Researcher: The target is an anti-sigma factor antagonist from Acidobacteriota, possibly one domain of it, and the starting binder is an antibody Fv.
Target sequence: MLEIQTRRVEPDIVVLEIAGKITLGRESKELEWATENLVREQQKKIIFDLTGVTRIDSTGVGIIVMSAAQVKNSGGELRVAGAMGHVEQVLRLSSVDKLVALHPSATAAATGF
Starting design, heavy and light chains: VH: DVQLQESGPSLVKPSQTLSLTCSVTGDSVSRFRSSWIRKFPGNRLEYMGYVAPSGITTYNPSLKSRISITRDTSKNQYYLDLNSVTTEDTATYYCANRGDVYWGQGTLVTVSA VL: DIVLTQSPATLSVTPGNSVSLSCRASQSVNNKLHWYQQKSHESPRLLIKFASTLMSGIPSRFSGSGSGTDFTLSINSVETEDFGMYFCQQSRLLPNTFGGGTKLEIK

Folding the sequences together gives this model.
Amino acid sequence: MLEIQTRRVEPDIVVLEIAGKITLGRESKELEWATENLVREQQKKIIFDLTGVTRIDSTGVGIIVMSAAQVKNSGGELRVAGAMGHVEQVLRLSSVDKLVALHPSATAAATGF
Amino acid sequence: DVQLQESGPSLVKPSQTLSLTCSVTGDSVSRFRSSWIRKFPGNRLEYMGYVAPSGITTYNPSLKSRISITRDTSKNQYYLDLNSVTTEDTATYYCANRGDVYWGQGTLVTVSA
Amino acid sequence: DIVLTQSPATLSVTPGNSVSLSCRASQSVNNKLHWYQQKSHESPRLLIKFASTLMSGIPSRFSGSGSGTDFTLSINSVETEDFGMYFCQQSRLLPNTFGGGTKLEIK
């Protein structure tokens, strides 16, 4: 199960508060669609807050990479925050941390954004 | 398999603080968004606010500084404090979790002199 | 705040007939529109998330459609356990908001 809640940090930052699993199937599609909606709405500063994420597979890693590329192609930037434990390990082993900086929190990711 | 139960007083006097507890079983209170929603007489629902897995709280602006939502992960509970209540705060209060999929049974709180 | 207007306020139906309940948003909520059922003395129960996704364990006679501002919950062949209140909720813009509800009652 995946939960995505959108909130704003003034003046122009959007945070996706993500909880549950980012895995092959409907969960990956829900995150992909959420990102597509934000890009369509011309949101340029996006943070994925992964604090509530407990599991990620290779499809989920791919969605994060594709989302970062999609936002960059629209002239924006995607930042990742709050990845811990298994999720942090998967992201580091997959070298996602070389493509998108991993921030300790959404507050840290928003600083200087 | 997640269960929520509200507890607290059923009668509160005007100008006092309404304090409620939501006890959660079957999952960690910090894994998903933990929300408070109330239903007024006449079937109007109001989303009061939530605490995210990160610990960040988000409140309905209509409640401004009157509301506080906190949690205690060691007890697997989260709490609502609503300050300076009036008779207009008479409602059934629900706690809800996992993107508002799981709801407690609700507790009626009457505000009366 | 996004205002959700539900119509009709009350819908009387004979079991076996089909009904449609309307929810209209004051501005687009994309597909971030959810449907809840609440029976007397029970808590709300999520039926449909994201306009059209039926929750696990919900009977297939329930379906949802719509996007943007206009949404419909359909119940094919209403059963006696379906009577109660129905609410729509949007989650696109905080604060999340609910419609005023539609009461489904026996004719």
């Amino acid at each position: 199960m995946l939960e995505i809640q959108t909130r704003r940090v003034e003046p122009d930052i959007v945070v996706l508060e993500i909880a549950g699993k980012i895995t092959l199937g409907r969960e990956s599609k829900e995150l992909e669609w959420a990102t597509e909606n934000l890009v369509r709405e011309q949101q340029k500063k996006i943070i994925f807050d992964l604090t509530g994420v407990t599991r990620i597979d290779s499809t989920g890693v791919g969605i994060i990479v594709m989302s970062a590329a999609q936002v960059k192609n629209s002239g924006g930037e995607l930042r990742v925050a709050g990845a811990m434990g298994h999720v942090e390990q998967v992201l580091r082993l997959s070298s996602v941390d070389k493509l998108v900086a991993l921030h300790p929190s959404a507050t840290a990711a928003a600083t200087g954004f | 398999d997640v269960q929520l139960q509200e507890s607290g007083p059923s009668l509160v006097k005007p100008s006092q603080t309404l304090s409620l507890t939501c006890s959660v079983t079957g999952d960690s209170v910090s894994r998903f968004r933990s929300s408070w929603i109330r239903k007024f007489p006449g079937n109007r629902l109001e989303y009061m606010g939530y605490v995210a897995p990160s610990g960040i709280t988000t409140y309905n602006p209509s409640l401004k500084s009157r509301i506080s939502i906190t949690r205690d992960t060691s007890k697997n509970q989260y709490y609502l404090d609503l300050n300076s209540v009036t008779t207009e705060d008479t409602a059934t209060y629900y706690c809800a979790n996992r993107g508002d999929v799981y709801w407690g049974q609700g507790t009626l709180v009457t505000v009366s002199a | 705040d996004i205002v959700l207007t539900q119509s009709p306020a009350t819908l009387s139906v004979t079991p076996g007939n089909s009904v449609s309940l309307s929810c209209r948003a004051s501005q687009s909520v994309n597909n971030k529109l959810h449907w809840y059922q609440q029976k007397s003395h029970e808590s709300p129960r999520l039926l449909i998330k994201f306009a059209s996704t039926l929750m696990s364990g919900i009977p297939s006679r329930f379906s949802g459609s719509g996007s943007g501002t206009d949404f419909t919950l359909s119940i094919n062949s209403v059963e006696t356990e379906d009577f109660g209140m129905y609410f729509c909720q949007q989650s696109r813009l905080l604060p999340n908001t609910f419609g005023g509800g539609t009461k489904l009652e026996i004719k």
How does the starting design sit on the target?

Modeller: Both chains meet the target's first strand, residues 2 to 8. The heavy chain also reaches Glu17, Ala19 and the loop at Thr51 to Thr54, while the light chain faces a helix carrying Glu30 and Glu41. H:Arg33 hydrogen-bonds to Gln5, H:Tyr50 to Glu17, and L:Lys49 and L:Arg92 form salt bridges with Glu30 and Glu41. Residues prefixed H: or L: are the binder's; the rest are the target's. Numbers run sequentially along each chain. The structures are models, and every verdict on binding comes from a computed estimate of the interface, not a measurement.

Researcher: Take the starting design as the parent. The first variant has two light-chain mutations, L:lysine 32 to glutamine in CDR-L1 and L:serine 91 to asparagine in CDR-L3. What happens?

Modeller: In the parent, L:Lys32 has no lasting contact and L:Ser91 only brushes Gln5. The variant comes out ahead in the prediction and becomes the new parent. L:Gln32 now hydrogen-bonds to Thr6, and L:Asn91 to the backbone of Ile4. Added polar contacts along the strand probably help, but the two mutations can't be credited separately.

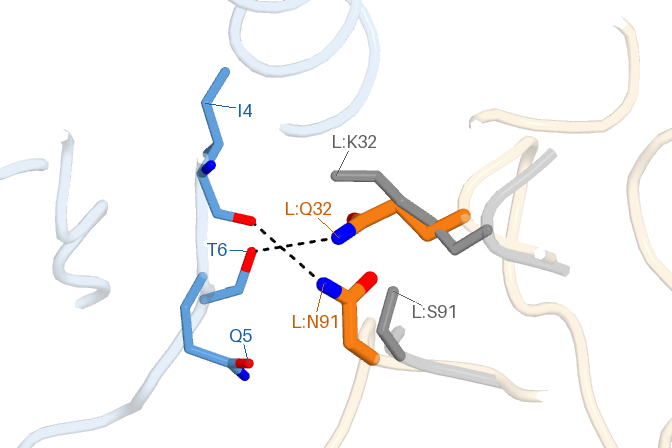
Close-up of L:lysine 32 to glutamine and L:serine 91 to asparagine near Ile4, Gln5 and Thr6, with old side chains gray, new ones orange and target residues blue. Throughout, dashed lines are the polar contacts of just the one model drawn; the description keeps to bonds found in a majority of the models.

Researcher: Next, H:arginine 31 to lysine, in CDR-H1.

Modeller: H:Arg31 makes only light contact with Ala19, Gly52 and Thr54. Computed binding holds level, so the parent stays. H:Lys31 touches the same residues just as lightly, and since it keeps the positive charge, a small effect seems reasonable.

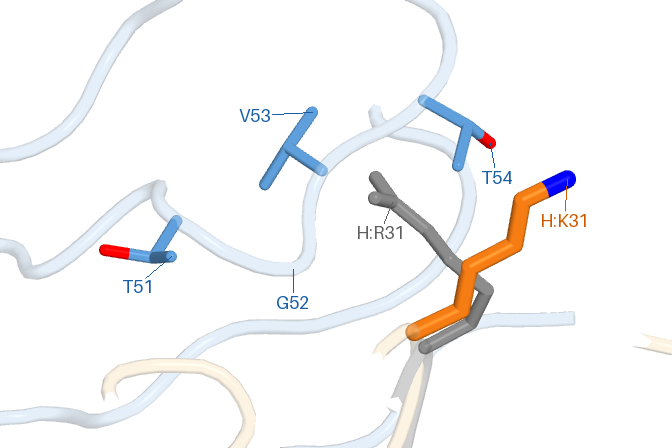
Close-up of H:arginine 31 to lysine near Thr51, Gly52, Val53 and Thr54.

Researcher: The same swap on the light chain: L:arginine 92 to lysine, in CDR-L3, where the arginine forms a salt bridge with Glu41.

Modeller: Predicted affinity rises, and this variant is the new parent. L:Lys92 keeps the salt bridge with Glu41. The contacts show that a positive charge still suits this spot, but not why lysine is preferred to arginine.

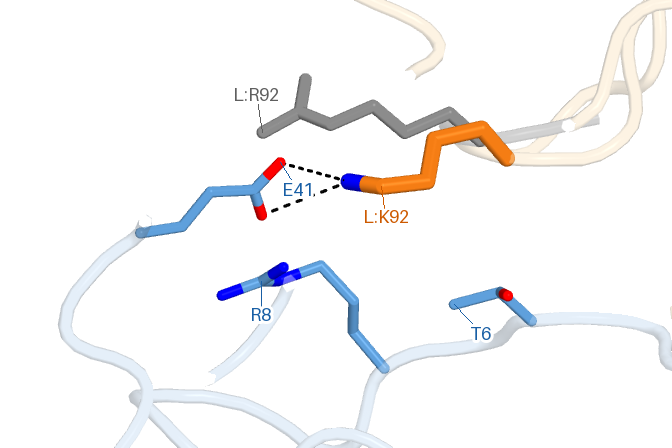
Close-up of L:arginine 92 to lysine near Thr6, Arg8 and Glu41.

Researcher: Now two mutations together: H:phenylalanine 32 to lysine in CDR-H1, and L:phenylalanine 50 to leucine in CDR-L2.

Modeller: H:Phe32 lies against Glu3, Ala19 and Gly20; L:Phe50 lies against Ile4 and Glu30. The variant is computed to be about as favorable as the parent, which stays. H:Lys32 finds no lasting contact, and L:Leu50 keeps only Glu30. The aromatic contacts at H:32 may therefore be worth little, though one mutation could be masking the other.

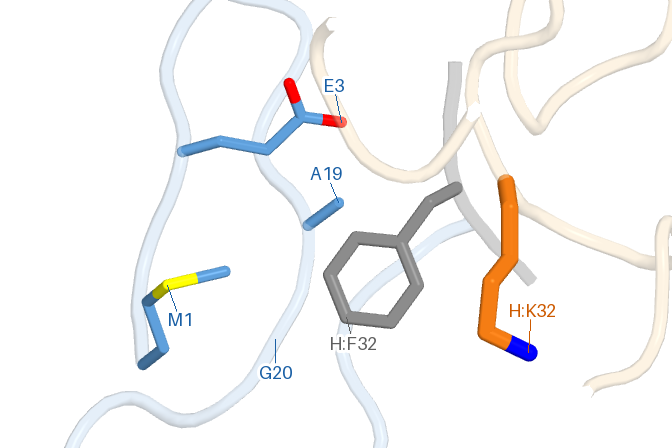
Close-up of H:phenylalanine 32 to lysine near Met1, Glu3, Ala19 and Gly20.

Researcher: What about three at once: H:serine 54 to tyrosine in CDR-H2, with L:leucine 94 to isoleucine and L:asparagine 96 to tyrosine in CDR-L3?

Modeller: In the parent, H:Ser54 sits against Thr51, L:Leu94 against Arg7, and L:Asn96 hydrogen-bonds to Gln5. Predicted affinity falls sharply, and the parent stays. The model of this variant isn't reliable enough to read new contacts from, so the cause and the share of each mutation remain open.

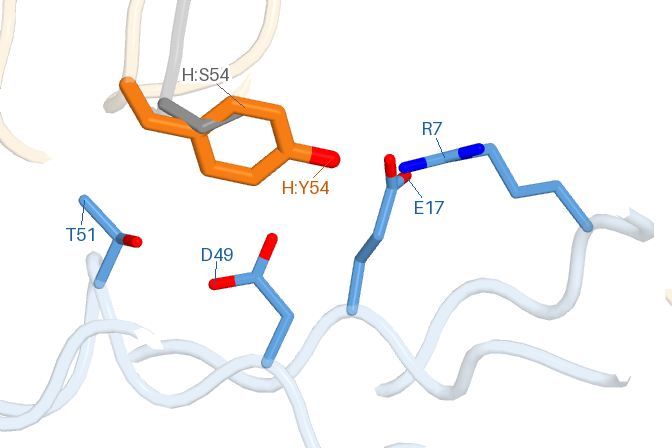
Close-up of H:serine 54 to tyrosine, with the variant laid onto the earlier design's pose, near Arg7, Glu17, Asp49 and Thr51.

Researcher: Then a pair in CDR-H1: H:arginine 31 to leucine and H:arginine 33 to leucine.

Modeller: H:Arg31 rests on Thr54. H:Arg33 hydrogen-bonds to Gln5 through its side chain and to Glu3 through its backbone. The pair comes out far behind in the prediction, so the parent is kept. H:Leu31 still rests on Thr54, and H:Leu33 keeps the backbone bond but not the one to Gln5. Leucine's side chain can't hydrogen-bond, which is a likely part of the loss, though the pair isn't separated.

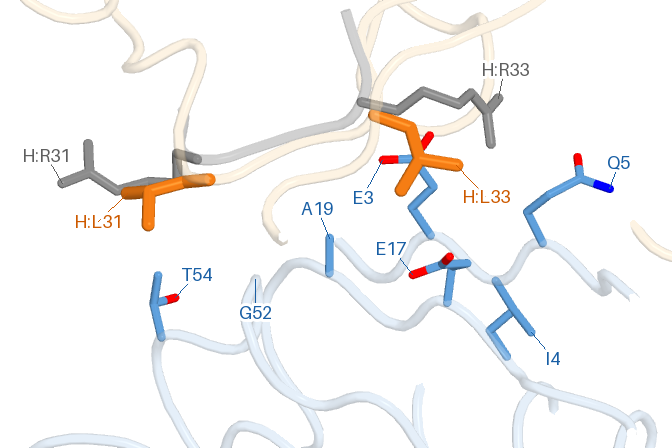
Close-up of H:arginine 31 to leucine and H:arginine 33 to leucine near Glu3, Ile4, Gln5, Glu17, Ala19, Gly52 and Thr54.

Researcher: Another triple: H:proline 53 to tyrosine in CDR-H2, H:arginine 98 to tyrosine in CDR-H3 and L:asparagine 30 to glutamine in CDR-L1.

Modeller: H:Pro53 sits against Thr51 and Gly52, H:Arg98 against Met1, and L:Asn30 against Asn37 with a hydrogen bond to Glu41. Computed binding goes down by a large margin; the parent remains. Yet H:Tyr53 adds contacts with Glu3 and Ala19, and the other two keep theirs. H:Phe32 loses its contacts, perhaps crowded out by the larger H:Tyr53, but that alone hardly explains so large a drop.

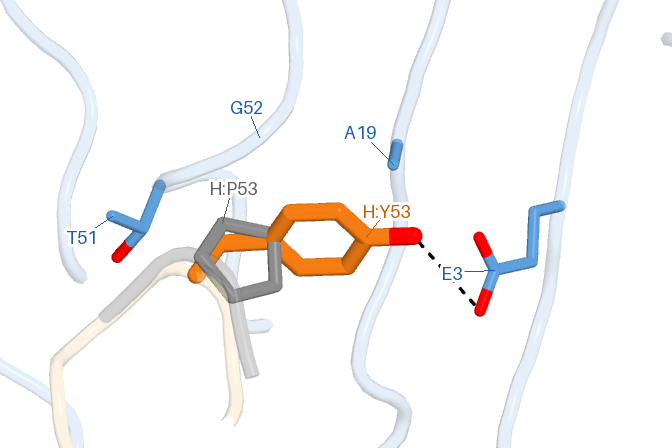
Close-up of H:proline 53 to tyrosine near Glu3, Ala19, Thr51 and Gly52.

Researcher: Two in CDR-L1: L:asparagine 30 to serine and L:glutamine 32 to glutamate.

Modeller: L:Asn30 touches Asn37 and hydrogen-bonds to Glu41; L:Gln32 hydrogen-bonds to Thr6. This variant is computed to be much less favorable, and the parent stays. L:Ser30 bonds to both Asn37 and Glu41, while L:Glu32 keeps Thr6 and gains a salt bridge with Arg8. Those gains don't explain the result, and the pair doesn't show which mutation matters.

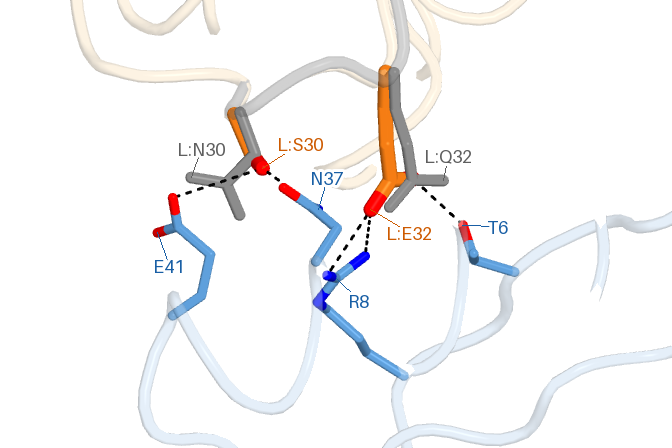
Close-up of L:asparagine 30 to serine and L:glutamine 32 to glutamate, with the old binder laid onto the new pose, near Thr6, Arg8, Asn37 and Glu41.

Researcher: And H:serine 54 to leucine in CDR-H2, with L:phenylalanine 50 to isoleucine and L:leucine 54 to glycine in CDR-L2?

Modeller: H:Ser54 touches Thr51, L:Phe50 touches Ile4 and Glu30, and L:Leu54 touches nothing lasting. Predicted affinity drops heavily, leaving the parent in place. H:Leu54 still meets Thr51, L:Ile50 trades Ile4 for Trp33, and L:Gly54 remains without contact. These modest changes don't account for the size of the fall.

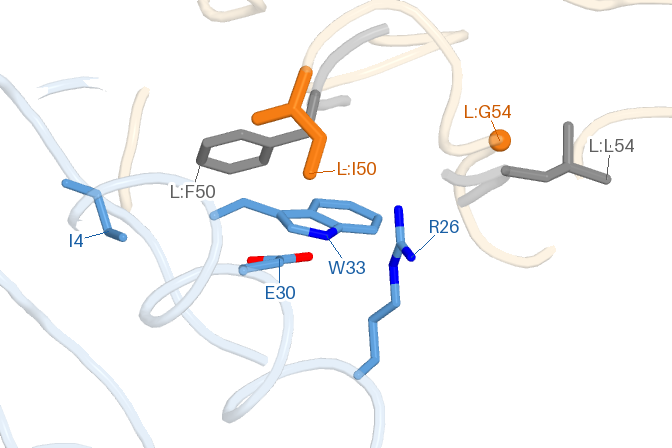
Close-up of L:phenylalanine 50 to isoleucine and L:leucine 54 to glycine near Ile4, Arg26, Glu30 and Trp33.

Researcher: Now H:serine 54 to methionine in CDR-H2, H:glycine 99 to tyrosine in CDR-H3 and L:threonine 53 to isoleucine in CDR-L2.

Modeller: H:Ser54 rests on Thr51, the backbone of H:Gly99 hydrogen-bonds to Glu3, and L:Thr53 touches Arg26 and hydrogen-bonds to Glu30. The triple falls far behind in the prediction, and the parent stays. H:Met54 keeps Thr51. H:Tyr99 lies against Glu3, Gln5 and Ala19 but loses the backbone bond, and L:Ile53 loses its hydrogen bond. The bulk of tyrosine at H:99 is one plausible problem among three changes.

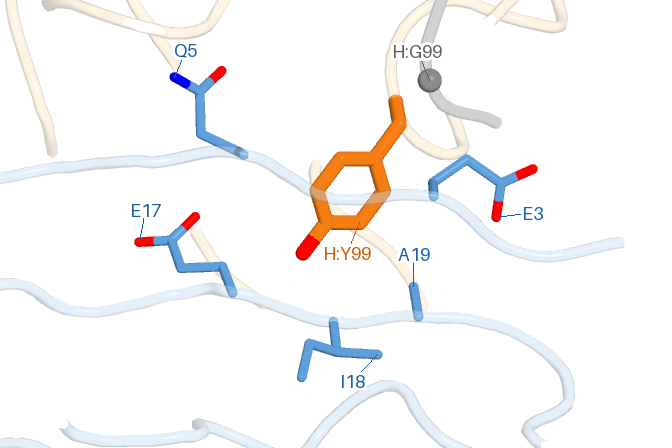
Close-up of H:glycine 99 to tyrosine near Glu3, Gln5, Glu17, Ile18 and Ala19.

Researcher: Next, H:tyrosine 50 to phenylalanine in CDR-H2, with L:asparagine 91 to glutamine and L:leucine 94 to tryptophan in CDR-L3.

Modeller: H:Tyr50 hydrogen-bonds to Glu17, L:Asn91 bonds along Ile4, Gln5 and Thr6, and L:Leu94 lies against Arg7. Computed binding goes down steeply; the parent holds. H:Phe50 keeps Gln5 but not Glu17, L:Gln91 loses Thr6, and L:Trp94 only grazes Gln5. Phenylalanine lacks tyrosine's hydroxyl, so the lost polar contact may contribute, but the three are not separated.

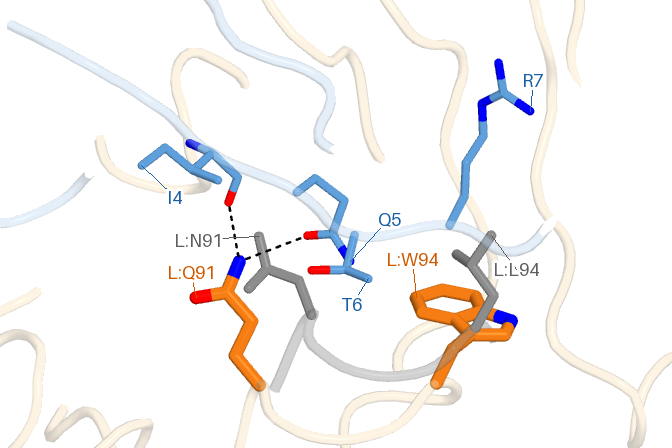
Close-up of L:asparagine 91 to glutamine and L:leucine 94 to tryptophan near Ile4, Gln5, Thr6 and Arg7.

Researcher: What does L:glutamine 32 to glutamate do on its own?

Modeller: The parent's L:Gln32 hydrogen-bonds to Thr6. Alone, the mutation is computed to be strongly unfavorable, and the parent stays. L:Glu32 keeps Thr6 and gains a salt bridge with Arg8, but it also brings a negative charge close to Glu41. Repulsion there is a likely cost, and H:Tyr50 loses its contacts with Gln5 and Glu17 as well.

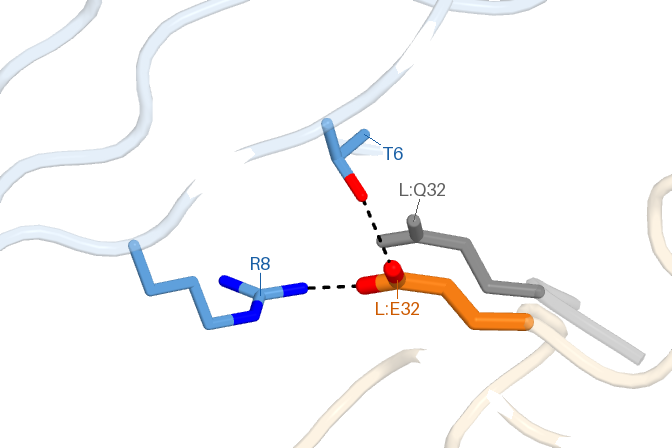
Close-up of L:glutamine 32 to glutamate, with the old binder laid onto the new pose, near Thr6 and Arg8.

Researcher: Three more together: H:proline 53 to glutamine and H:serine 54 to glutamine in CDR-H2, and L:lysine 49 to serine in the framework.

Modeller: H:Pro53 sits against Thr51 and Gly52, H:Ser54 against Thr51, and L:Lys49 forms a salt bridge with Glu27. Predicted affinity falls a long way, so the parent is unchanged. H:Gln53 adds a hydrogen bond to the backbone of Ile18 and H:Gln54 one to Glu17, while L:Ser49 barely grazes Glu30. Losing lysine's positive charge beside an acidic helix may outweigh those gains, though the triple can't prove it.

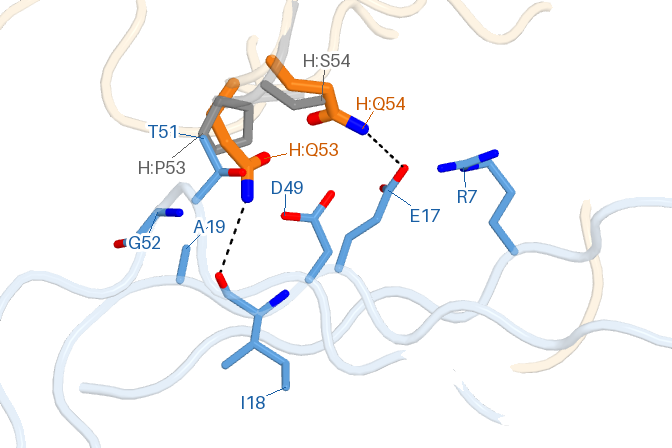
Close-up of H:proline 53 to glutamine and H:serine 54 to glutamine near Arg7, Glu17, Ile18, Ala19, Asp49, Thr51 and Gly52.

Researcher: A smaller change: H:isoleucine 56 to valine, in CDR-H2, where the isoleucine lies against Arg7.

Modeller: The prediction puts it level with the parent, which stays. H:Val56 touches Arg7 and Glu17 only lightly. The two side chains are similar in size and both nonpolar, which fits the small effect.

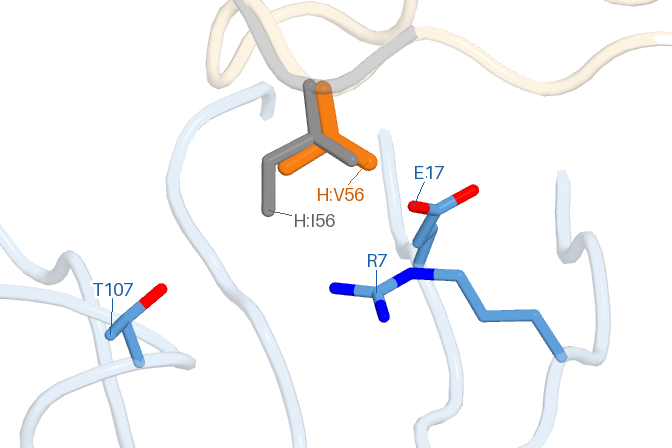
Close-up of H:isoleucine 56 to valine near Arg7, Glu17 and Thr107.

Researcher: H:glycine 99 to leucine, this time alone?

Modeller: The backbone of H:Gly99 hydrogen-bonds to Glu3. The variant comes out behind in the prediction, and the parent stays. H:Leu99 keeps that bond and adds side-chain contact with Glu3. A bulky nonpolar group against a charged residue is probably a poor trade.

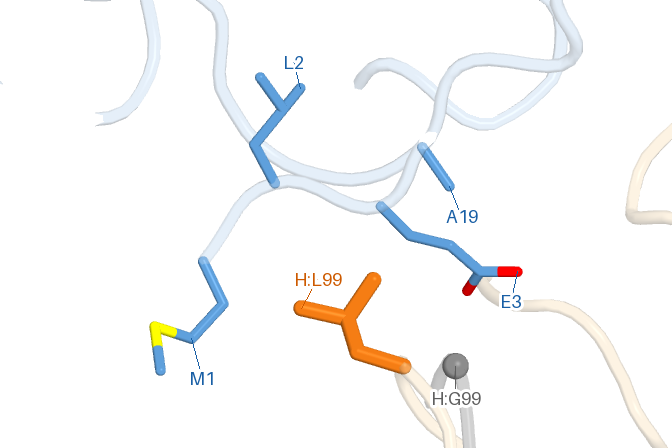
Close-up of H:glycine 99 to leucine near Met1, Leu2, Glu3 and Ala19.

Researcher: And H:threonine 58 to tyrosine, in CDR-H2?

Modeller: H:Thr58 just skims Arg7. Computed binding is about unchanged, so the parent is retained. H:Tyr58 has no lasting contact, which suggests this position lies at the margin of the interface.

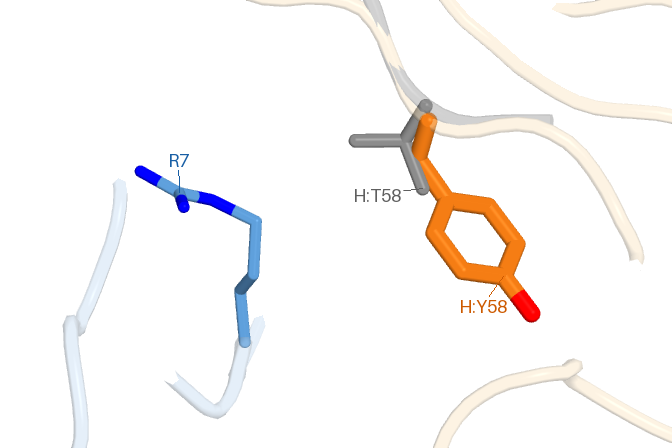
Close-up of H:threonine 58 to tyrosine near Arg7.

Researcher: L:threonine 53 to asparagine, in CDR-L2. The threonine touches Arg26 and hydrogen-bonds to Glu30.

Modeller: This one is computed to be favorable and becomes the new parent. L:Asn53 keeps the hydrogen bond to Glu30 and exchanges Arg26 for Trp33, which L:Asn31 and L:Phe50 now touch too. Closer contact around Trp33, with the polar bond intact, probably explains the gain.

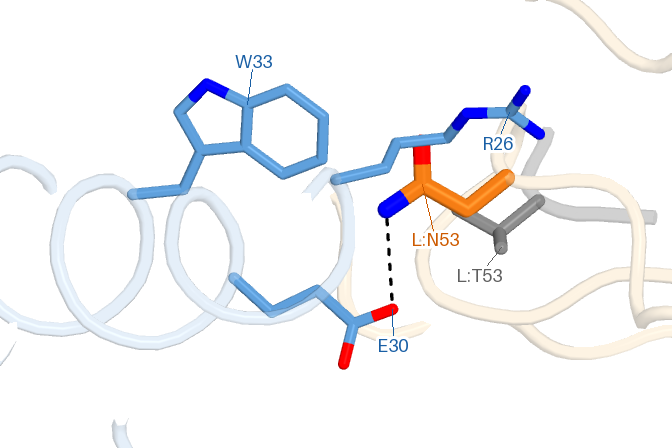
Close-up of L:threonine 53 to asparagine near Arg26, Glu30 and Trp33.

Researcher: Now H:phenylalanine 32 to glycine in CDR-H1, with H:aspartate 100 to leucine and H:valine 101 to alanine in CDR-H3.

Modeller: H:Phe32 lies against Glu3, Ala19 and Gly20, H:Asp100 touches nothing lasting, and H:Val101 rests on Met1. Predicted affinity rises, and the triple becomes the parent. H:Gly32 only skims Glu3 and Ala19, H:Leu100 still has no lasting contact, and H:Ala101 stays on Met1. H:Arg33 gains a salt bridge with Glu3, a likely benefit, but the credit can't be divided among the three.

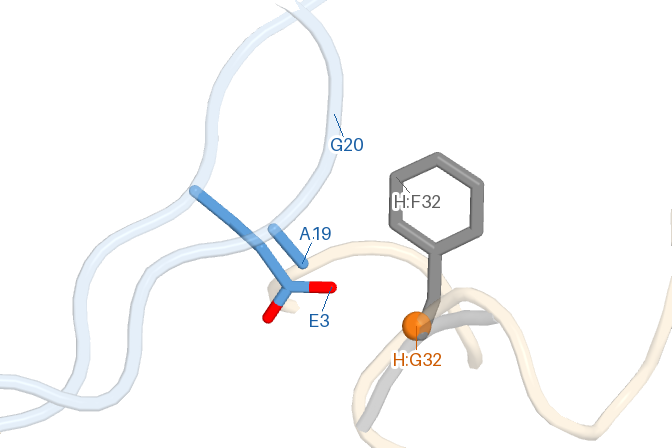
Close-up of H:phenylalanine 32 to glycine near Glu3, Ala19 and Gly20.

Researcher: Which design is best overall?

Modeller: This last one, predicted to bind far better than the starting design. It carries H:Gly32, H:Leu100 and H:Ala101, with L:Gln32, L:Asn53, L:Asn91 and L:Lys92.
Final design, heavy and light chains: VH: DVQLQESGPSLVKPSQTLSLTCSVTGDSVSRGRSSWIRKFPGNRLEYMGYVAPSGITTYNPSLKSRISITRDTSKNQYYLDLNSVTTEDTATYYCANRGLAYWGQGTLVTVSA VL: DIVLTQSPATLSVTPGNSVSLSCRASQSVNNQLHWYQQKSHESPRLLIKFASNLMSGIPSRFSGSGSGTDFTLSINSVETEDFGMYFCQQNKLLPNTFGGGTKLEIK

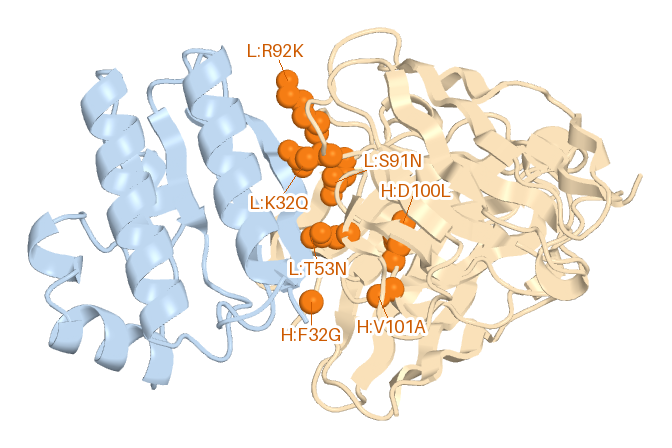
The whole final complex, with the target pale blue, the binder pale orange and the side chains that differ from the start shown as orange spheres.

Researcher: What does this target want from a binder?

Modeller: The predictions favor positive charge on the light chain facing the acidic helix: lysine at L:92 for Glu41, and probably lysine at L:49 for Glu27 and Glu30. They favor neutral polar side chains nearby, with asparagine at L:53 and glutamine at L:32. Glutamate at L:32 is the clearest thing to avoid, since it fails badly even alone. Asparagine at L:91 suits the first strand, though its gain arrives together with L:Gln32.

On the heavy chain, H:Arg33 links Glu3 and Gln5, and H:Tyr50 reaches Glu17. Keeping both looks prudent, although their replacements are tested only in combinations. H:99 favors glycine: leucine alone is worse, and tyrosine appears in a failed triple. H:32 doesn't need an aromatic, and H:31, H:56 and H:58 each tolerate a single change with little effect. Every combination that alters H:Pro53 or H:Ser54 does badly, but none isolates either residue, so leaving them alone is caution rather than a proven rule. More contacts do not guarantee a better prediction; charge and size have to suit the spot too.